How can a small helical protein hold on to a surface that is both greasy and highly charged? The site offers aromatic and aliphatic side chains ringed by acids and a few bases, so a binder has to cover the first group while finding partners for the second. The target is an RsbT co-antagonist protein RsbRD N-terminal domain-containing protein from unclassified Acidobacteriota, possibly just one domain of it.

Target sequence: MSSSTGRADFDRRVDTIEEAYEFFLAYASQGLPSDHSSATGQQIRQYLQGCDTALAGLGDFVLAFVDHAGLDQARYRAFVAVIERDARDAGAAIQLVLSLSAIGSQVIDNLNASIHLRALLTDLFLIDEVLKTASRA

Starting binder, 64 residues: SDEEEIEEIKEKIEYYIDRLEEIKNEMDDNPESLSDAERAYLESAYEQALFMLFVLLRKLRKAQ

Here is the predicted structure of the unmutated complex.
Amino acid sequence: MSSSTGRADFDRRVDTIEEAYEFFLAYASQGLPSDHSSATGQQIRQYLQGCDTALAGLGDFVLAFVDHAGLDQARYRAFVAVIERDARDAGAAIQLVLSLSAIGSQVIDNLNASIHLRALLTDLFLIDEVLKTASRA
Amino acid sequence: SDEEEIEEIKEKIEYYIDRLEEIKNEMDDNPESLSDAERAYLESAYEQALFMLFVLLRKLRKAQ
């Protein structure tokens, strides 16, 4: 697990979460009562599961980078804790939705409105830019 | 190809710009007919689409 936290793995996880968010917006707009009667319905469970999997260990890359670059450990560790809390919150919401026997558009609309994925993505965008800035200095 | 990816991102950006206009028009066309709950729903939909547009603009910047 920790051995796979390099930059490329971090970028792939962020991309997975972004793609899931995009798919969730599209799914919420379709007015489907359930995931059972369409190919799109099969995809919603795949995107939910893939997103949940991508949440694991998101802070590990940041911590490894900070160690090697000699950056301010205290501030970076504090923000990694924010990332990890937001990832846990998003994961809890995703698992709740995955527990349902039928996943219609309305429950995905409520997942999207609950803010958890946007909060997490905002954290990831901020830390990505901070690390790039710190590397140039 | 990188050119195909960039064009797909641009098409999605246009879609979400259009979607934002649609939501704004729905709120503005007959504002007295919207309940508080209906307006809150549309405002939430606007925020979600706006965030997606932000994600896409960020992706476009990175692809170029």
């Amino acid at each position: 697990m920790s051995s796979s936290t390099g930059r490329a793995d971090f970028d792939r996880r962020v991309d997975t979460i972004e793609e899931a968010y995009e798919f969730f917006l599209a799914y919420a707009s379709q007015g489907l009562p359930s995931d059972h009667s369409s190919a799109t319905g099969q995809q919603i469970r795949q995107y939910l599961q893939g997103c949940d999997t991508a949440l694991a260990g998101l802070g590990d890359f940041v911590l490894a980078f900070v160690d090697h670059a000699g950056l301010d450990q205290a501030r970076y560790r504090a923000f990694v804790a924010v990332i990890e809390r937001d990832a846990r919150d998003a994961g809890a919401a995703i698992q709740l939705v995955l527990s349902l026997s039928a996943i219609g558009s309305q429950v995905i609309d409520n997942l999207n409105a609950s803010i958890h994925l946007r909060a997490l993505l905002t954290d990831l965008f901020l830390i990505d830019e901070v690390l790039k800035t710190a590397s140039r200095a | 190809s990188d050119e195909e990816e960039i064009e797909e991102i641009k098409e999605k950006i246009e879609y979400y710009i259009d979607r934002l206009e649609e939501i704004k028009n729905e709120m503005d066309d007959n504002p007295e007919s919207l309940s508080d709950a209906e307006r809150a729903y549309l405002e939430s939909a606007y925020e979600q689409a706006l965030f997606m547009l932000f994600v896409l603009l960020r992706k476009l910047r990175k692809a170029q």

All structures and outcomes here are computed predictions, and none comes from a measured affinity. Every replacement is in the binder, and each variant is built from and compared with the working design, the best so far.

At the start, the binder's second helix lays Q48, F51, M52, F54 and V55 across a patch that includes target Y21, L25, L121 and F125, while its R58 and K59 reach nearby acids. The first helix contributes K12 and Y16.

## Positions 12, 54 and 59

What happens with K12->Y, F54->L and K59->R? The modelled interface deteriorates sharply. The uncharged Y12 only grazes target E22, with which lysine forms a salt bridge, and L54 loses phenylalanine's contact with target F125. R59 pairs with target E22 as well as E18, but this apparently cannot offset the losses.

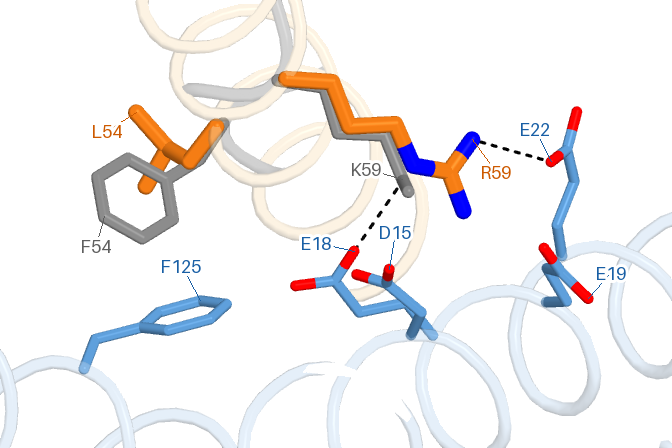
K59->R and F54->L near target E18, E22 and F125, with old side chains in gray, new ones in orange and target residues in blue. These views use one predicted model apiece and draw its polar contacts as dashes; the text counts only contacts that most of the models share.

## Positions 52 and 58

How does the design respond to M52->L and R58->Q? There is a large deterioration in the modelled interface. L52 meets target Y21, E22 and L25 just as methionine does. The shorter, neutral Q58, however, gives up salt bridges to target E18 and D128 and contact with F125, making it the likelier cause.

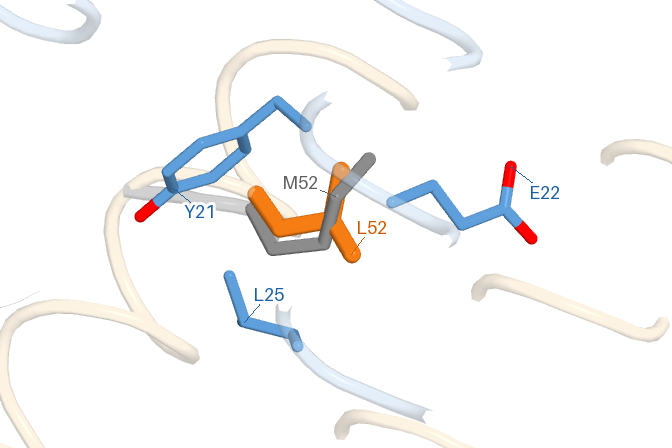
M52->L beside target Y21, E22 and L25.

## Positions 47, 48 and 52

What do E47->D, Q48->V and M52->Y do together? The modelled interface deteriorates. Either acid at 47 only brushes target R118, and V48 preserves glutamine's contacts. Y52 gains a hydrogen bond to target E22 but leaves L25, so a rigid ring may fit this spot less well than an aliphatic chain.

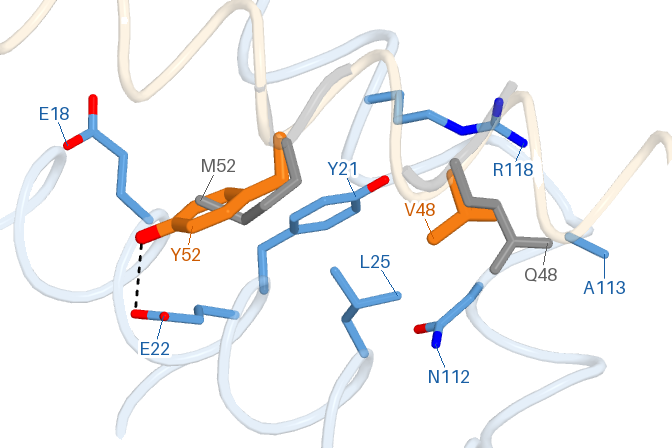
Q48->V and M52->Y near target Y21, E22, L25 and N112.

## Positions 48 and 59

What comes of Q48->R with K59->H? The modelled interface deteriorates greatly. R48 gains a salt bridge to target D109, but leaves L25 and brings its positive charge close to R118. Mostly neutral H59 has a hydrogen bond to target E18 where lysine has a salt bridge. Either change could outweigh the new contacts.

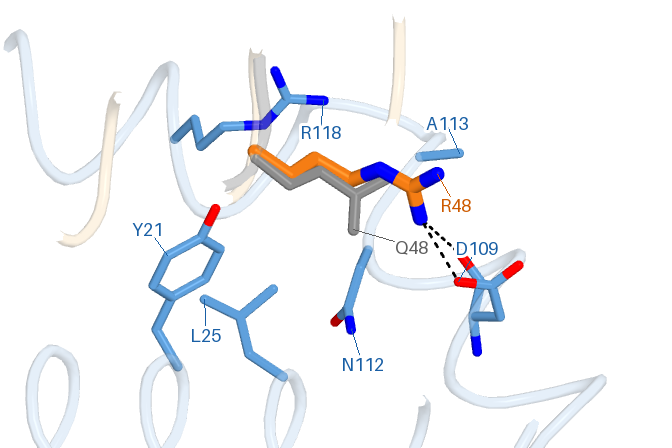
Q48->R among target L25, D109, N112 and R118.

## Positions 12 and 54

How do K12->R and F54->K fare? The modelled interface improves, and this variant becomes the working design. R12 keeps the salt bridge to target E22, and binder Y16 shifts from target L25 to hydrogen-bond with that same acid. Better pairing around E22 may explain the gain. K54 has no lasting contact, so the ring that rested against target F125 appears dispensable.

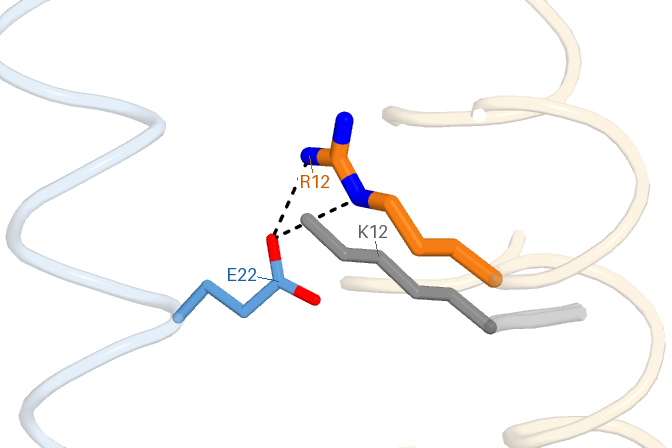
K12->R beside target E22.

## Positions 44, 48 and 58

What follows from S44->W, Q48->T and R58->L? The modelled interface deteriorates steeply. W44 adds contact with target N112 and A113, while T48 hydrogen-bonds to R118 but loses the backbone hydrogen bond with Y21. L58 still touches target F125 but cannot pair with D128. As with glutamine at 58, losing the charge is a plausible cost.

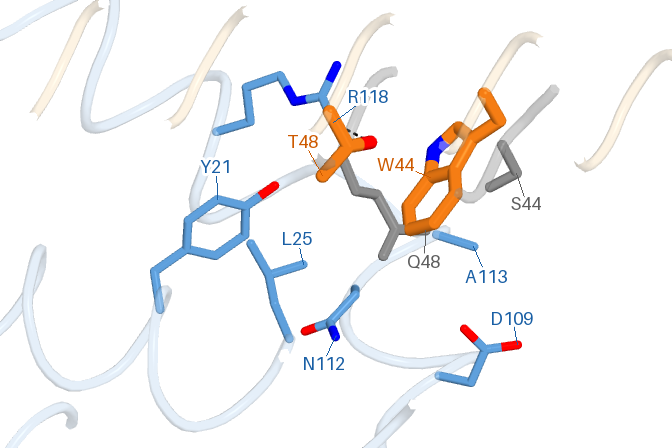
Q48->T and S44->W near target Y21, N112, A113 and R118.

## Positions 48, 51 and 59

What is the effect of Q48->M, F51->R and K59->R? The modelled interface deteriorates severely, and the binder can no longer be placed reliably. In the working design, F51 nestles among target Y21, R118 and L121. Arginine would put a charge in that greasy spot, beside another positive residue, though the other two replacements may contribute.

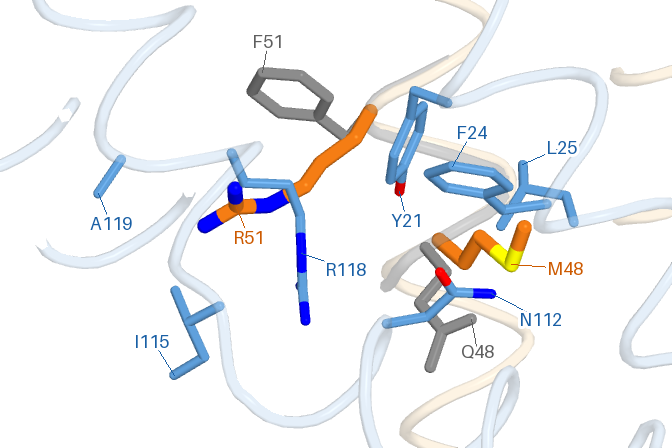
Q48->M and F51->R, laid onto the earlier design's pose, near target Y21, L25, N112 and R118.

## Positions 44, 47 and 59

Where do S44->G, E47->D and K59->P lead? They bring a major deterioration in the modelled interface, with no dependable binding position. Binder S44 and E47 are marginal contacts, but K59 pairs with target D15 and E18. Proline removes that charge and, like glycine, tends to destabilize a helix, so both pairing and shape may suffer.

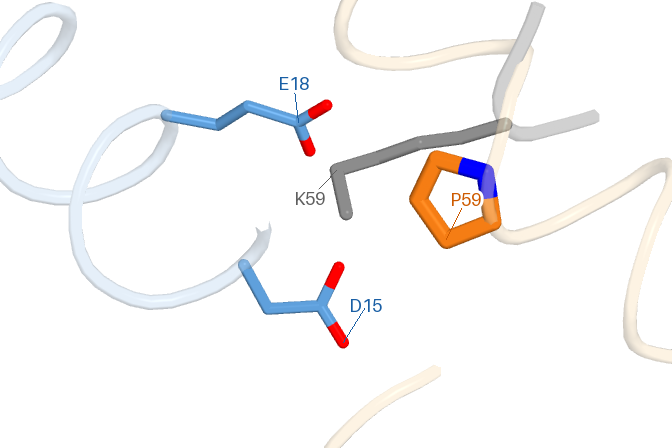
K59->P near target D15 and E18.

## Positions 16, 52 and 57

How does the interface take Y16->W, M52->L and L57->Y? The modelled interface improves, and all three enter the working design. W16 retains a hydrogen bond to target E22 while its larger ring also covers L25 and A26. L52 keeps methionine's partners, and neither residue at 57 engages the target. Tryptophan is the likeliest contributor, although it is not tested alone.

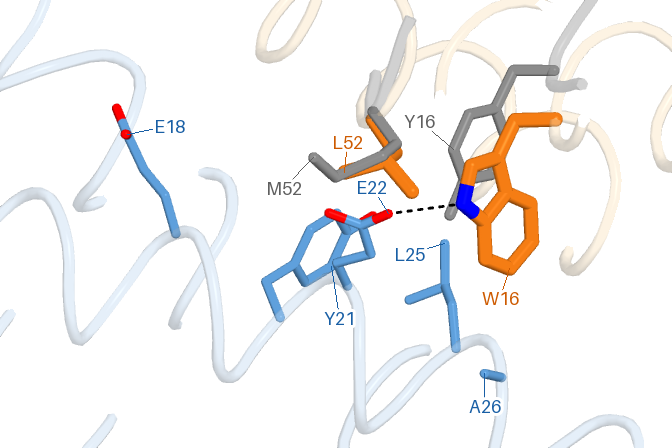
M52->L and Y16->W beside target Y21, E22, L25 and A26.

## Positions 47, 48 and 56

What results from E47->S, Q48->R and L56->A? The modelled interface deteriorates heavily, leaving the binder's placement uncertain. Binder E47 and L56 only skim the target, whereas Q48 lies against L25 and N112 and has a backbone hydrogen bond with Y21. Arginine at 48 again accompanies a decline, perhaps through repulsion from target R118.

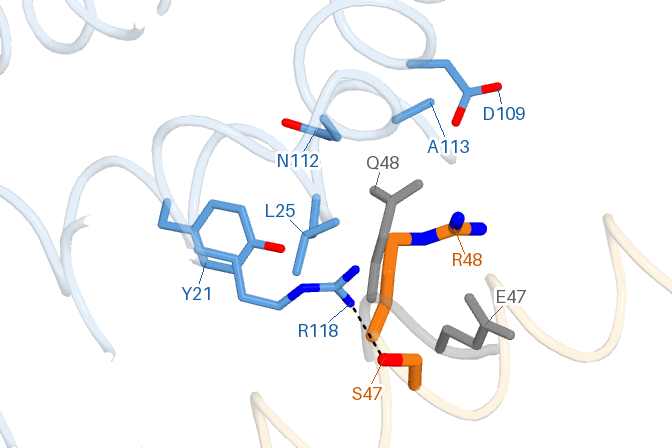
Q48->R and E47->S near target Y21, N112 and R118.

## Positions 52 and 59

What changes with L52->H and K59->N? The deterioration in the modelled interface is large, and no trustworthy arrangement emerges. Histidine puts a polar ring where leucine covers target Y21, E22 and L25, and asparagine cannot reproduce lysine's salt bridges to D15 and E18. The two effects cannot be separated here.

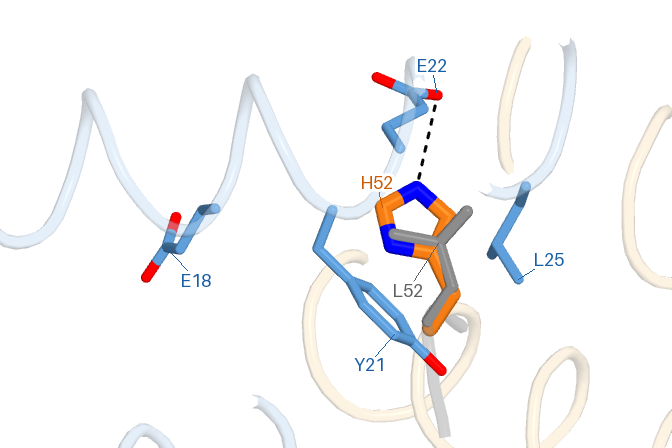
L52->H near target Y21, E22 and L25.

## Positions 48, 52 and 55

What about Q48->D, L52->H and V55->Y? The modelled interface deteriorates drastically, and the binder shifts. D48 pairs with target R118 and Y55 hydrogen-bonds to E22, but H52 makes only glancing contact and binder W16 loses E22 and L25. A bulky tyrosine in place of compact valine may push the helices out of position.

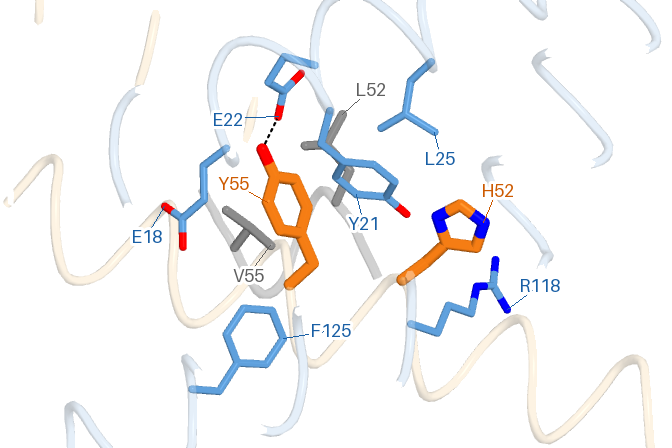
V55->Y and L52->H near target Y21, E22, L25 and F125.

## Positions 11 and 37

What do E11->Q and A37->G bring? The modelled interface is essentially unchanged, and the working design stays as it is. Neither position holds a contact with the target before or after, which fits the result. Binder Q48 picks up contact with target R118, to no evident benefit.

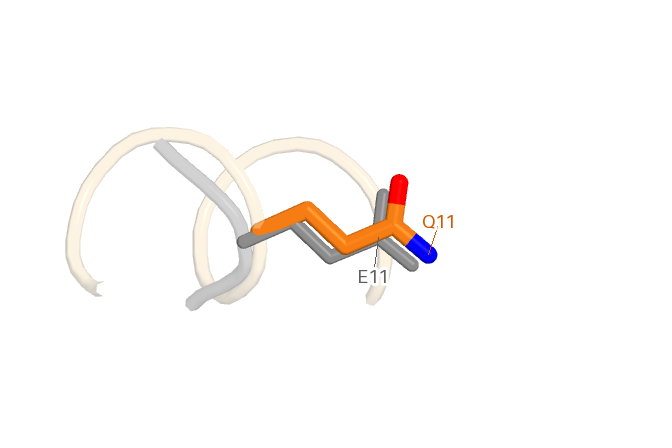
E11->Q, with no target residue close enough to be drawn.

## Positions 41, 55 and 62

How do Y41->K, V55->K and K62->H play out? The modelled interface deteriorates badly, with the binder finding no credible placement. In the working design, Y41 leans on target D109, V55 fits against E18 and F125, and K62 pairs with D128. All three interactions are disturbed, and burying lysine's charge at 55 may be especially costly.

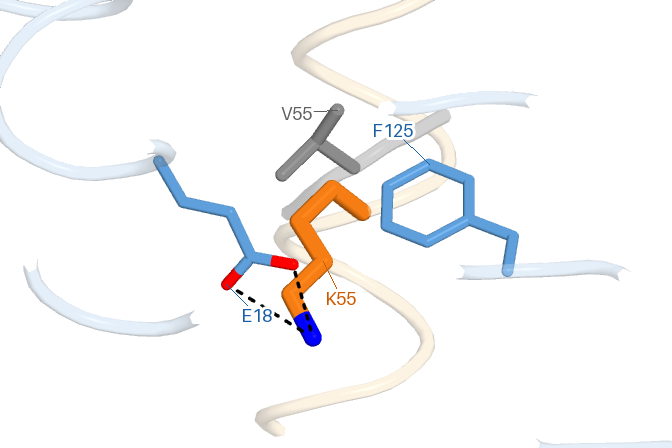
V55->K near target E18 and F125.

## Positions 16, 41 and 56

What happens after W16->V, Y41->H and L56->K? The modelled interface deteriorates. K56 gains a salt bridge to target E22, but little V16 loses tryptophan's hold on E22, L25 and A26, and H41 hardly reaches D109. One more charge pair seems a poor trade for that aromatic coverage.

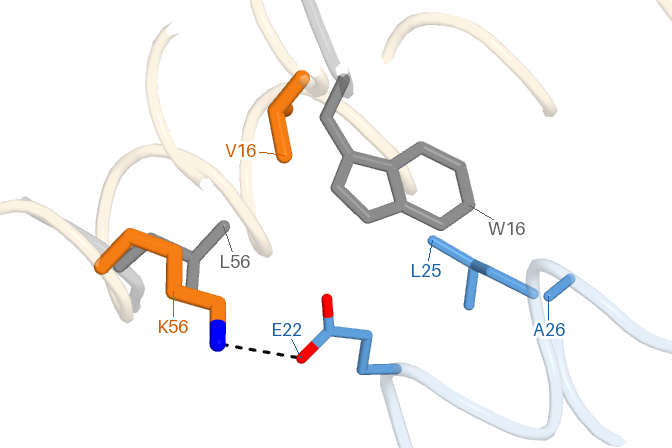
W16->V and L56->K near target E22, L25 and A26.

## Positions 16 and 55

What do W16->L and V55->I produce? Here the modelled interface deteriorates. I55 keeps valine's partners and adds target Y21, but L16 has no stable contact, and binder Y41 leaves target D109. Together with the valine result, this suggests that position 16 needs reach and a hydrogen-bond donor as well as hydrophobicity.

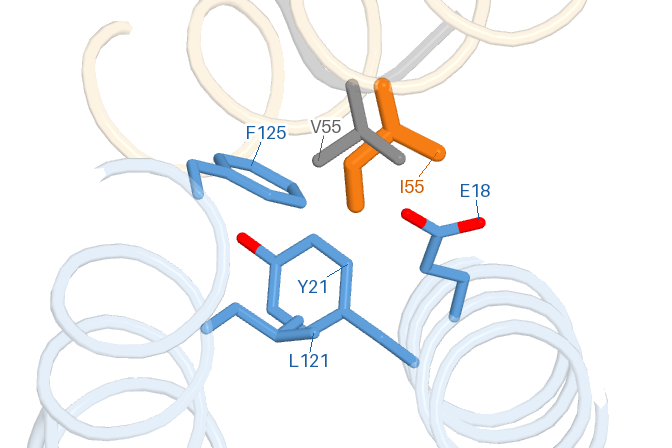
V55->I near target E18, Y21 and F125.

## Positions 7, 11 and 49

What is the outcome of E7->R, E11->Q and A49->V? The modelled interface improves, and all three are carried forward. Binder positions 7 and 11 remain out of steady contact, and V49, like alanine, only brushes target L25, so the contacts do not explain the gain. Making the binder less negative might suit this acidic site, though E11->Q brings no gain when paired with A37->G.

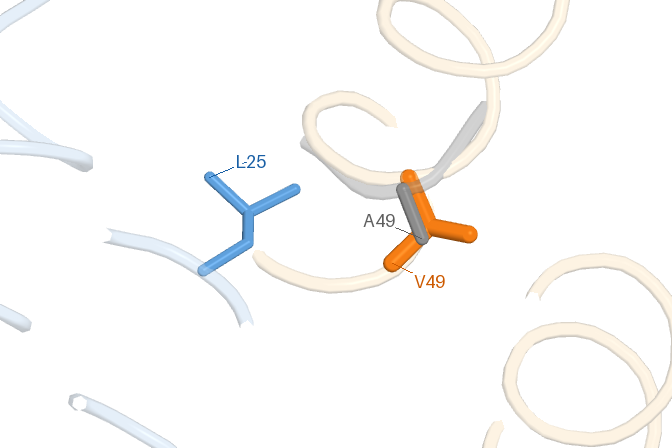
A49->V beside target L25.

## What this target wants

The last variant is the best overall. It carries E7->R, E11->Q, K12->R, Y16->W, A49->V, M52->L, F54->K and L57->Y, and its modelled interface is confidently predicted and greatly improved over the start.

Final binder: SDEEEIREIKQRIEYWIDRLEEIKNEMDDNPESLSDAERAYLESAYEQVLFLLKVLYRKLRKAQ

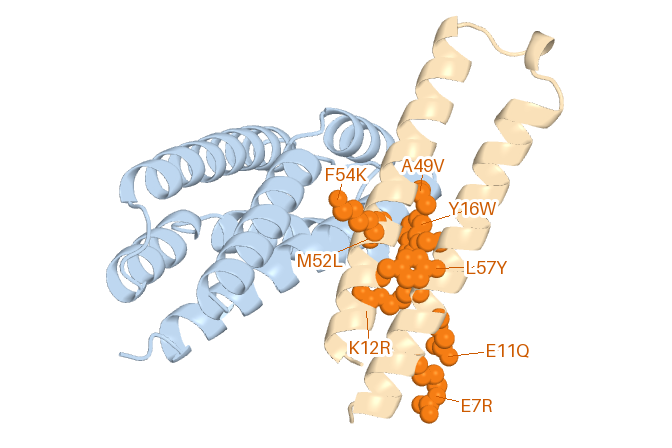
The final complex, with the target in pale blue, the binder in pale orange and side chains that differ from the start as orange spheres.

The predictions favor a hydrophobic core on the binder's second helix: aromatic F51 against target Y21, R118 and L121, aliphatic L52 against Y21, E22 and L25, and compact V55 against E18 and F125. From the first helix, they favor a large ring with a hydrogen-bond donor, W16, spanning target E22, L25 and A26. Neutral, polar Q48 beside target Y21 and N112, and Y41 hydrogen-bonded to D109, hold one end.

Around that core, the predictions favor long positive side chains: binder R12 for target E19 and E22, R58 for D128, and K59 for D15, E18 and E19. They disfavor variants that remove these charges, shrink position 16, put arginine at 48 or proline in the second helix, or bring charges or polar rings into the core. Because the replacements come in groups, each preference is an inference, but added salt bridges repeatedly fail to make up for the loss of established contacts.